# Reading a nanobody's interface with a DUF1320 protein

The target is a DUF1320 domain-containing protein from Pseudomonadota, and the binder is a nanobody, with both chains numbered sequentially from their first residue.

Target sequence: MAKYCTLADCADPVVAVTNEHLEGADVYVDLALGTAGISPVDAASITLPNAILKAVAVAWAKRLAAIDGSMGDNSLMIDKANQYKTSADMLAKQLNRAALGLAEPTNGGFGSITLGRA

Starting nanobody, the first parent: QVQLVESGGGLVQAGGTLKLSCAASGSVGVIWRLAWYRQAPGKQRELVASIFYSGNTDYADSVKGRFTISKDNAENTLYLRMNSLKPEDTAVYYCKARAFNLDGVYQYWGQGTQVTVSS

The predicted pose of the binder on its target:
Amino acid sequence: MAKYCTLADCADPVVAVTNEHLEGADVYVDLALGTAGISPVDAASITLPNAILKAVAVAWAKRLAAIDGSMGDNSLMIDKANQYKTSADMLAKQLNRAALGLAEPTNGGFGSITLGRA
Amino acid sequence: QVQLVESGGGLVQAGGTLKLSCAASGSVGVIWRLAWYRQAPGKQRELVASIFYSGNTDYADSVKGRFTISKDNAENTLYLRMNSLKPEDTAVYYCKARAFNLDGVYQYWGQGTQVTVSS
């Protein structure tokens, strides 16, 4: 089951997104969240669907579909794959706690804090 | 880079069981799909089963209920347990991985292992 977007979200007259591509997009979004410093616990608390995460997932799923469609001599699909990579990268760079509706982290676990009842 | 090596193929009588293994080594990013494909003589290579990073699985209709795909993340090994084998399952079985990192999207194939099911 895809986590961040649906096949309907990925409807496109040129690229044919499949459930396999959605699985790859879920992994990409999870990596993008980690790169943005969002812990797995915080990521799990995000209410879905989330507009930004959906947009990242859609872009990456379409990139994977375009790559699959570029096998053979298909310069349109190569151009689409590059276009969607750029879109996914730009959208992923906008991820941060405020944009995702997450509270600011507390200062737990940094430095020499004693964690008896942590 | 990822290297994939299949094993466990062989000759088996119809109705028998085999377990294929695919050992994955190396790293070029996150492997988001592992799959088994097969190719019988004179036929196109066809998907048999897939397992995703999520743990979700997908099977070709011709093998549903007979074959089980699984993975062992600790050993970086993909498996295919094949029950109730038929002569029609005779083929070279290939392991495939799809992966990506920030720079690119990659796919890898193993060299294949022969499965022969006799009547």

The structures here are models, and every verdict on binding is a computer's estimate, not a laboratory measurement.

## F52H + R98K

What happens when the binder's F52, in CDR2, becomes histidine while R98, in CDR3, becomes lysine? The variant is predicted to bind far worse, so the parent stays unchanged. In the parent, F52 packs against the target's E20 and E23, and R98 forms salt bridges with the target's E20 and D68. The model settles on no reliable position for either new side chain. Lysine keeps the positive charge, so charge alone probably doesn't account for the drop, and the pair can't be separated.

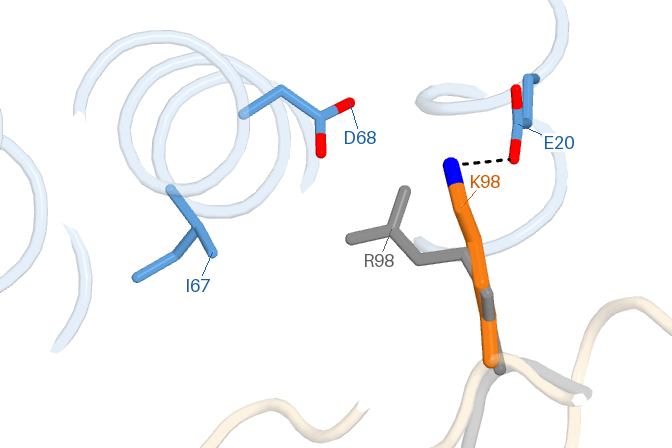
R98K beside the target's E20, I67 and D68, with the old side chain gray, the new one orange and the target's residues blue. Throughout, dashed lines are the polar contacts of just the one model drawn; only those that persist from model to model count as bonds in the text.

## F100W + G104W

Can CDR3 use two tryptophans, one replacing F100 and one replacing G104? Computed binding goes down, and the parent is kept. F100 sits among the target's G24, V27, Y28, L31 and W60; W100 keeps all of these except L31. W104 gains packing on the target's I67, I78 and A81, where G104 only grazed R63. Elsewhere, the binder's V30 loses its contact with V27. The added surface apparently doesn't repay what the two bulky rings disturb, though which one costs more is unclear.

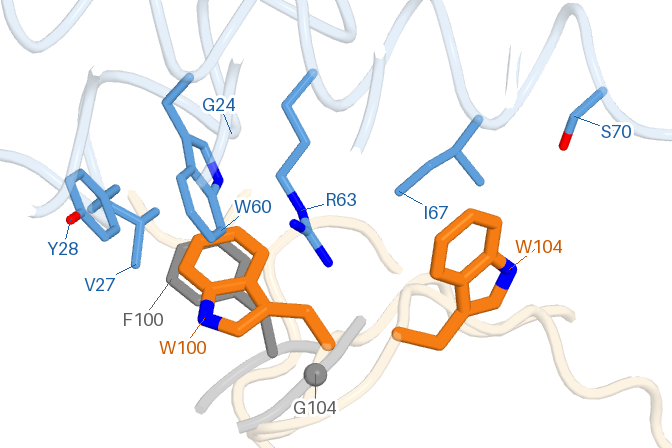
F100W and G104W, with the target's G24, V27, Y28, W60, R63, I67 and S70.

## N56R + V105P

How does the interface respond to arginine at N56 in CDR2 and proline at V105 in CDR3? The modelled interaction gets much weaker, and neither substitution is carried forward. N56 had an H-bond to the target's E23 and packed against it, while V105 covered the target's L64 and I67. Neither replacement is placed with confidence. Arginine's charge should be compatible with acidic E23, so proline's stiffness may be part of the trouble, but this variant can't say.

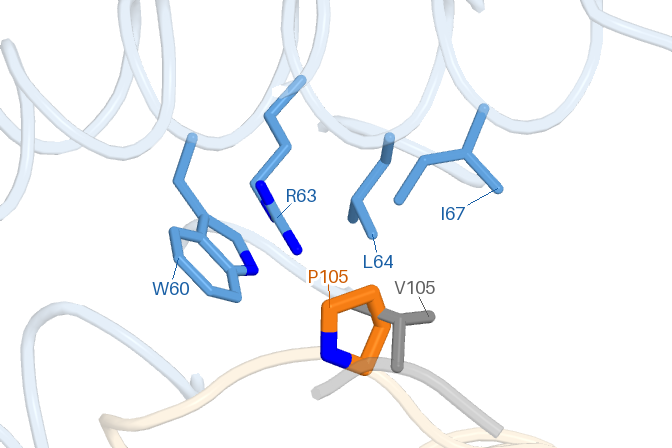
V105P near the target's W60, R63, L64 and I67.

## S54K

Would a long, positively charged side chain serve at S54 in CDR2? This variant is predicted to bind far worse than the parent, which remains in place. S54 makes an H-bond to the target's E23, and no dependable position emerges for K54. Opposite charges might have suggested a good match, so the likelier problem is size: lysine is much longer than the serine it replaces. Here a single substitution carries the whole effect.

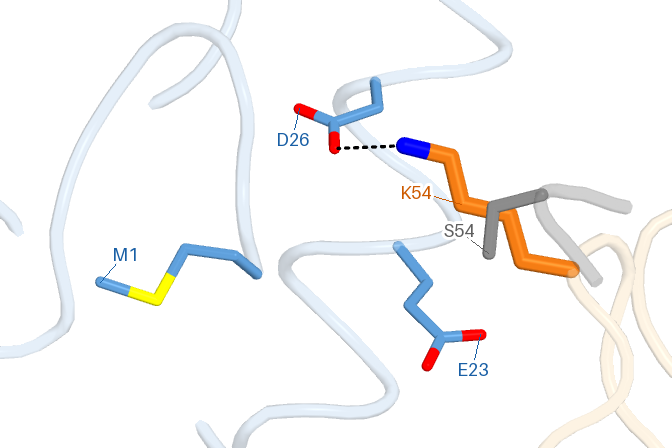
S54K with the target's M1, E23 and D26.

## S54N + F100W

What if S54 takes a different polar side chain, asparagine, while F100 becomes tryptophan? Computed binding drops sharply, and the parent is retained. The old residues supplied an H-bond to the target's E23 and packing on the target's G24, V27, Y28, L31 and W60. Neither new side chain has a trustworthy pose. Both are larger than the originals, which may strain the fit, but the loss can't be divided between them.

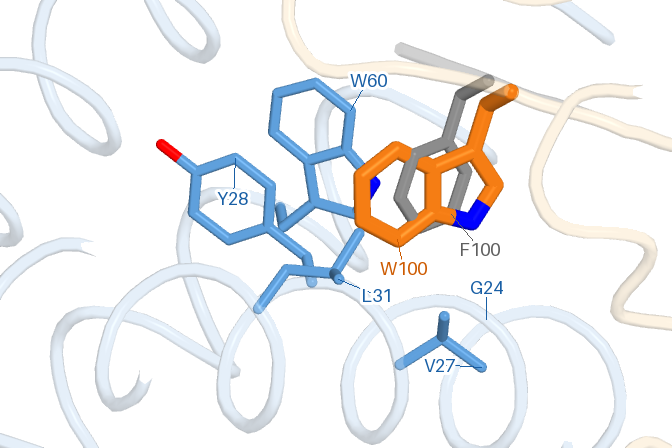
F100W with the target's G24, V27, Y28, L31 and W60.

## R33V + D103Y

Can the binder give up a charge at R33 in CDR1, and another at D103 in CDR3, for valine and tyrosine? Yes: the variant is predicted to bind better, and both substitutions enter the new parent. R33 had a salt bridge with the target's E20; V33 keeps only the packing on E20. D103 had a marginal contact with the target's K85, and Y103 has no steady one. Meanwhile, the side chain of the binder's W32 gains an H-bond to E20's backbone. That gain may help offset the lost salt bridge, but the pair shares the credit.

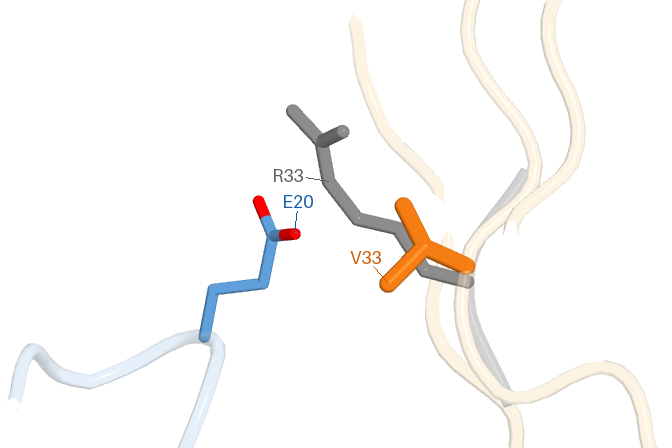
R33V beside the target's E20.

## F52Y

Does adding a hydroxyl to the ring at position 52 matter? The modelled interaction gets stronger, and Y52 joins the parent. The listed contacts are the same before and after: the ring packs against the target's E20 and E23. A plausible reason is polarity, since tyrosine should sit more comfortably than phenylalanine beside two acidic residues. No new H-bond appears to confirm it.

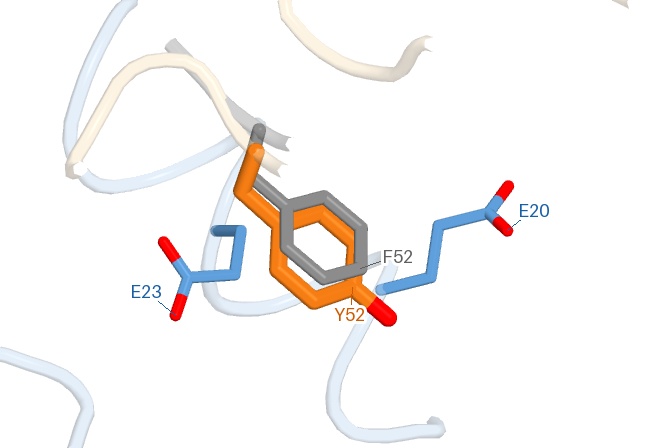
F52Y with the target's E20 and E23.

## R98N

Is a smaller, neutral polar side chain enough at position 98? Computed binding falls steeply, so R98 stays in the parent. The arginine's salt bridges with the target's E20 and D68 give way to a single H-bond to E20. Nearby, W32 gains packing on the target's E20 and V27 but loses its H-bond to E20's backbone, and V30 lets go of V27. Losing the positive charge between two acids is the simplest explanation.

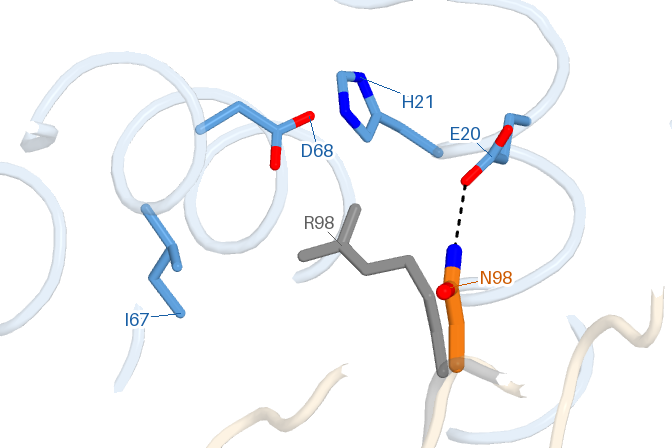
R98N with the target's E20, H21, I67 and D68.

## F100I

Could isoleucine, greasy but not aromatic, stand in for F100? It is predicted to bind worse, and the parent holds. I100 still packs on the target's V27, Y28 and W60 but loses G24 and L31. The binder's neighbors shift in partial compensation: W32 reaches V27, and L102 reaches the target's L31 and T35. The flat aromatic ring probably fills this greasy site more fully than a branched chain does.

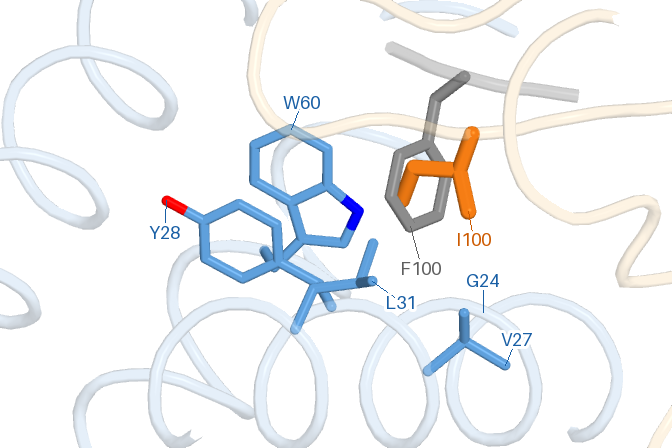
F100I with the target's G24, V27, Y28, L31 and W60.

## N56D + F100P

What follows from aspartate at N56 together with proline at F100? The variant is predicted to bind far worse, and the parent is unchanged. N56 has an H-bond to the target's E23, and F100 fills the greasy site around V27 and W60. The model can't place either replacement reliably. Aspartate would put a negative charge near a negative residue, and proline lacks the aromatic ring, so either could contribute.

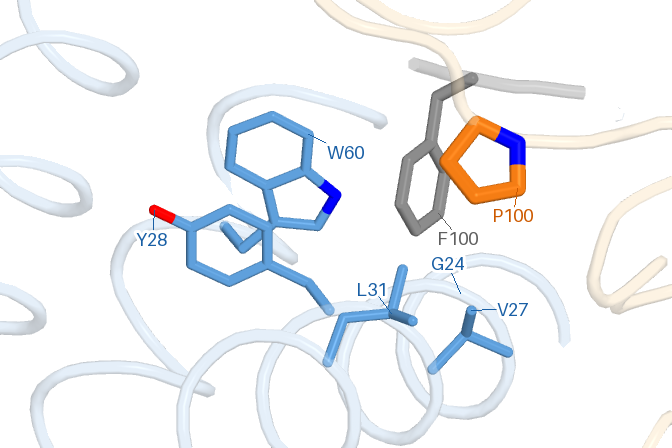
F100P with the target's G24, V27, Y28, L31 and W60.

## L102Y + V105Q

Can two CDR3 positions, L102 and V105, accept tyrosine and glutamine? Computed binding goes down by a wide margin, and both are dropped. Y102 only brushes the target's K85, just as L102 did, and Q105 still packs on the target's L64 and I67. The changes appear elsewhere: V30 loses V27, while W32 gives up its E20 backbone H-bond and its packing on E23 for packing on E20 and V27. A polar glutamine against greasy L64 and I67 may be a poor match.

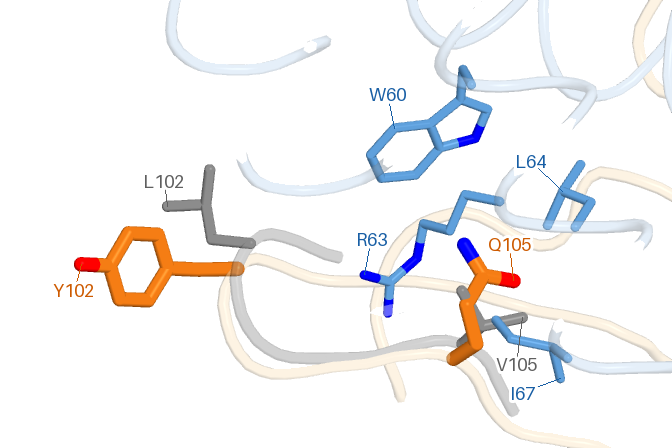
V105Q and L102Y with the target's W60, R63, L64 and I67.

## Y52F + V105P

Suppose Y52 returns to phenylalanine while V105 becomes proline? The modelled interaction is much weaker, leaving the parent with Y52 and V105. Both new residues keep their predecessors' packing: F52 on the target's E20 and E23, P105 on L64 and I67. W32 packs on E20 and V27 but loses its H-bond to E20's backbone. That loss may contribute, yet the contacts don't fully explain so large a drop.

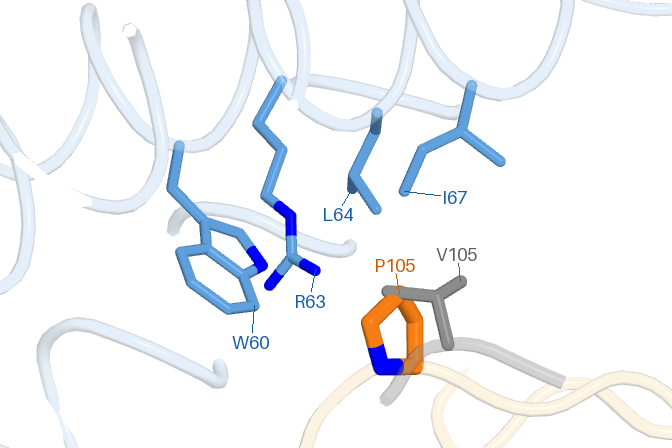
V105P with the target's W60, R63, L64 and I67.

## D58N

Does the negative charge at D58, on the edge of CDR2, make a difference? Replacing it with neutral asparagine is predicted to bind worse, so D58 remains. Its contact with the target's N19 was slight, and N58 has no steady contact at all. So little touches the target here that the contacts leave the result largely unexplained.

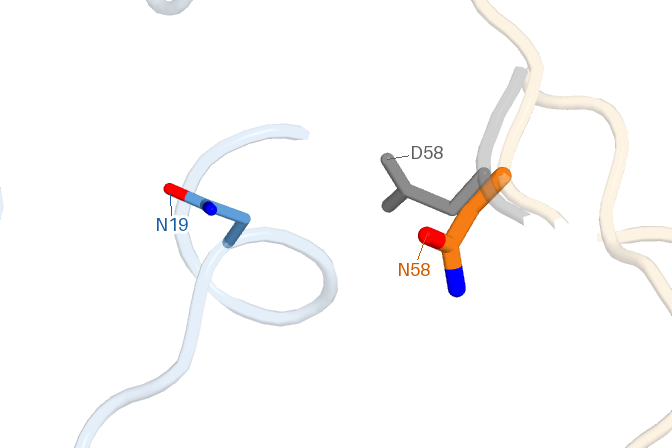
D58N beside the target's N19.

## S54G + R98M

What becomes of the interface when S54 loses its side chain and R98 becomes uncharged methionine? Computed binding plunges, and the parent stands. Serine's H-bond to the target's E23 and arginine's salt bridges with E20 and D68 are no longer supported by a confident model. Glycine has no side chain to form that H-bond, and methionine has no charge to offer the acids, so both substitutions are suspect.

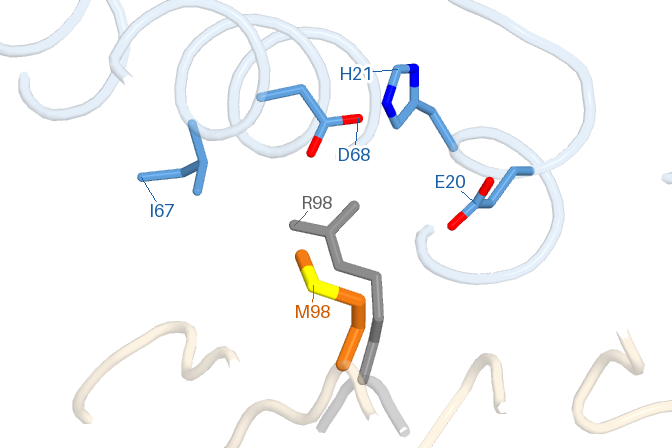
R98M with the target's E20, H21, I67 and D68.

## Y52W + R98S

Might a larger aromatic at Y52 work alongside a small serine at R98? The variant is predicted to bind far worse, and neither substitution is kept. Y52's packing on the target's E20 and E23, and R98's salt bridges with E20 and D68, have no dependable replacement in the model. Serine can't supply arginine's charge, which may weigh heavily, but tryptophan's own effect stays hidden.

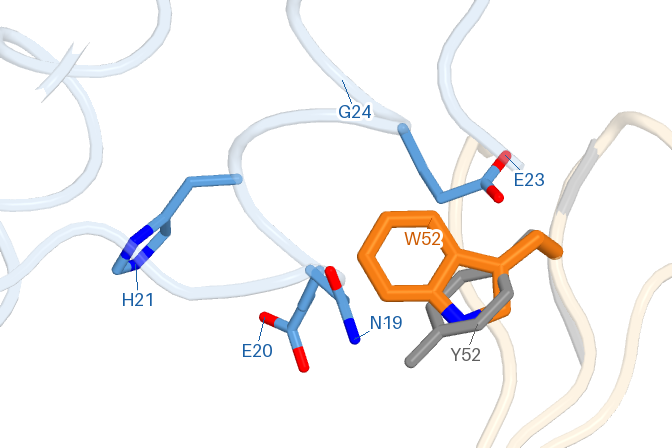
Y52W laid onto the earlier design's pose, with the target's N19, E20, H21, E23 and G24.

## Y53K

Can Y53 in CDR2 trade its aromatic ring for a lysine? It can: the variant is predicted to bind better than the parent, and K53 is carried forward. Both side chains pack on the target's V27, so the contacts alone don't show why. Lysine's positive charge may suit a surface that includes the acidic E20 and E23, although no salt bridge is modelled.

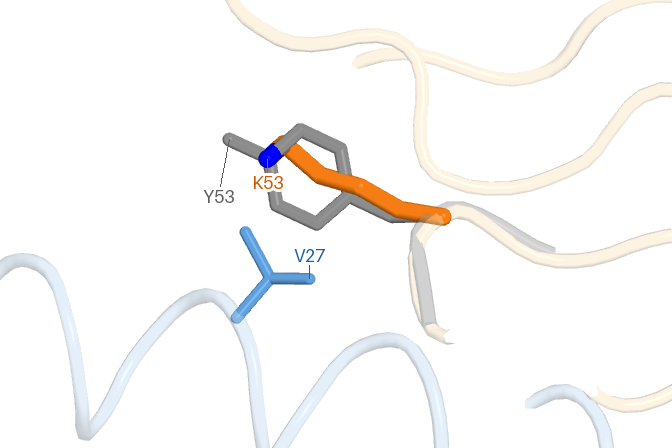
Y53K beside the target's V27.

## The final design

The best design carries R33V, F52Y, Y53K and D103Y, and is predicted to bind far better than the starting nanobody.

Final sequence: QVQLVESGGGLVQAGGTLKLSCAASGSVGVIWVLAWYRQAPGKQRELVASIYKSGNTDYADSVKGRFTISKDNAENTLYLRMNSLKPEDTAVYYCKARAFNLYGVYQYWGQGTQVTVSS

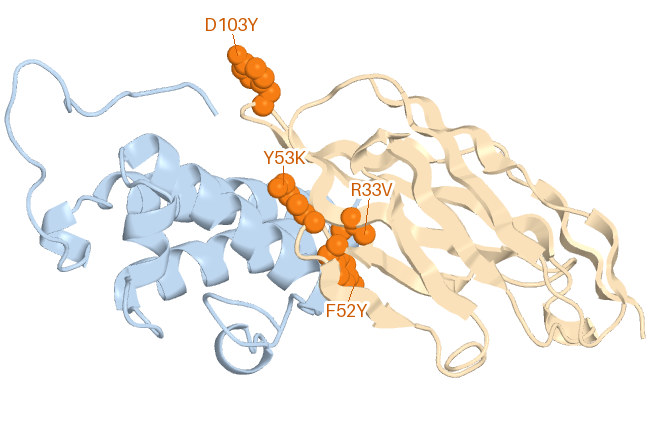
The whole final complex, with the target pale blue, the binder pale orange and the side chains that differ from the start as orange spheres.

## What this target wants from a binder

The predictions favor a binder that answers acidic residues on one side and fills a greasy site on the other. At position 98, keep arginine: asparagine alone fails badly in the model, and lysine, methionine and serine fare no better in pairs. At 100, keep phenylalanine for the site around V27, Y28 and W60; isoleucine alone is predicted to be worse, and no pair with tryptophan or proline helps.

In CDR2, tyrosine is favored at 52 and lysine at 53, each on single-substitution evidence. Keep the small, H-bonding serine at 54, where lysine alone is costly. N56 also has an H-bond to E23, but its replacements were tried only in pairs, so its importance is less certain. D58 is worth keeping, for reasons the contacts don't reveal.

Valine at 105 suits L64 and I67; proline and glutamine appear only in losing pairs, so caution is wiser than a firm rule. Valine at 33 is acceptable alongside Y103, and W32's H-bond to E20's backbone is worth preserving. Above all, avoid judging a substitution by charge or added contact alone: S54K and the double tryptophan variant both show how that can mislead.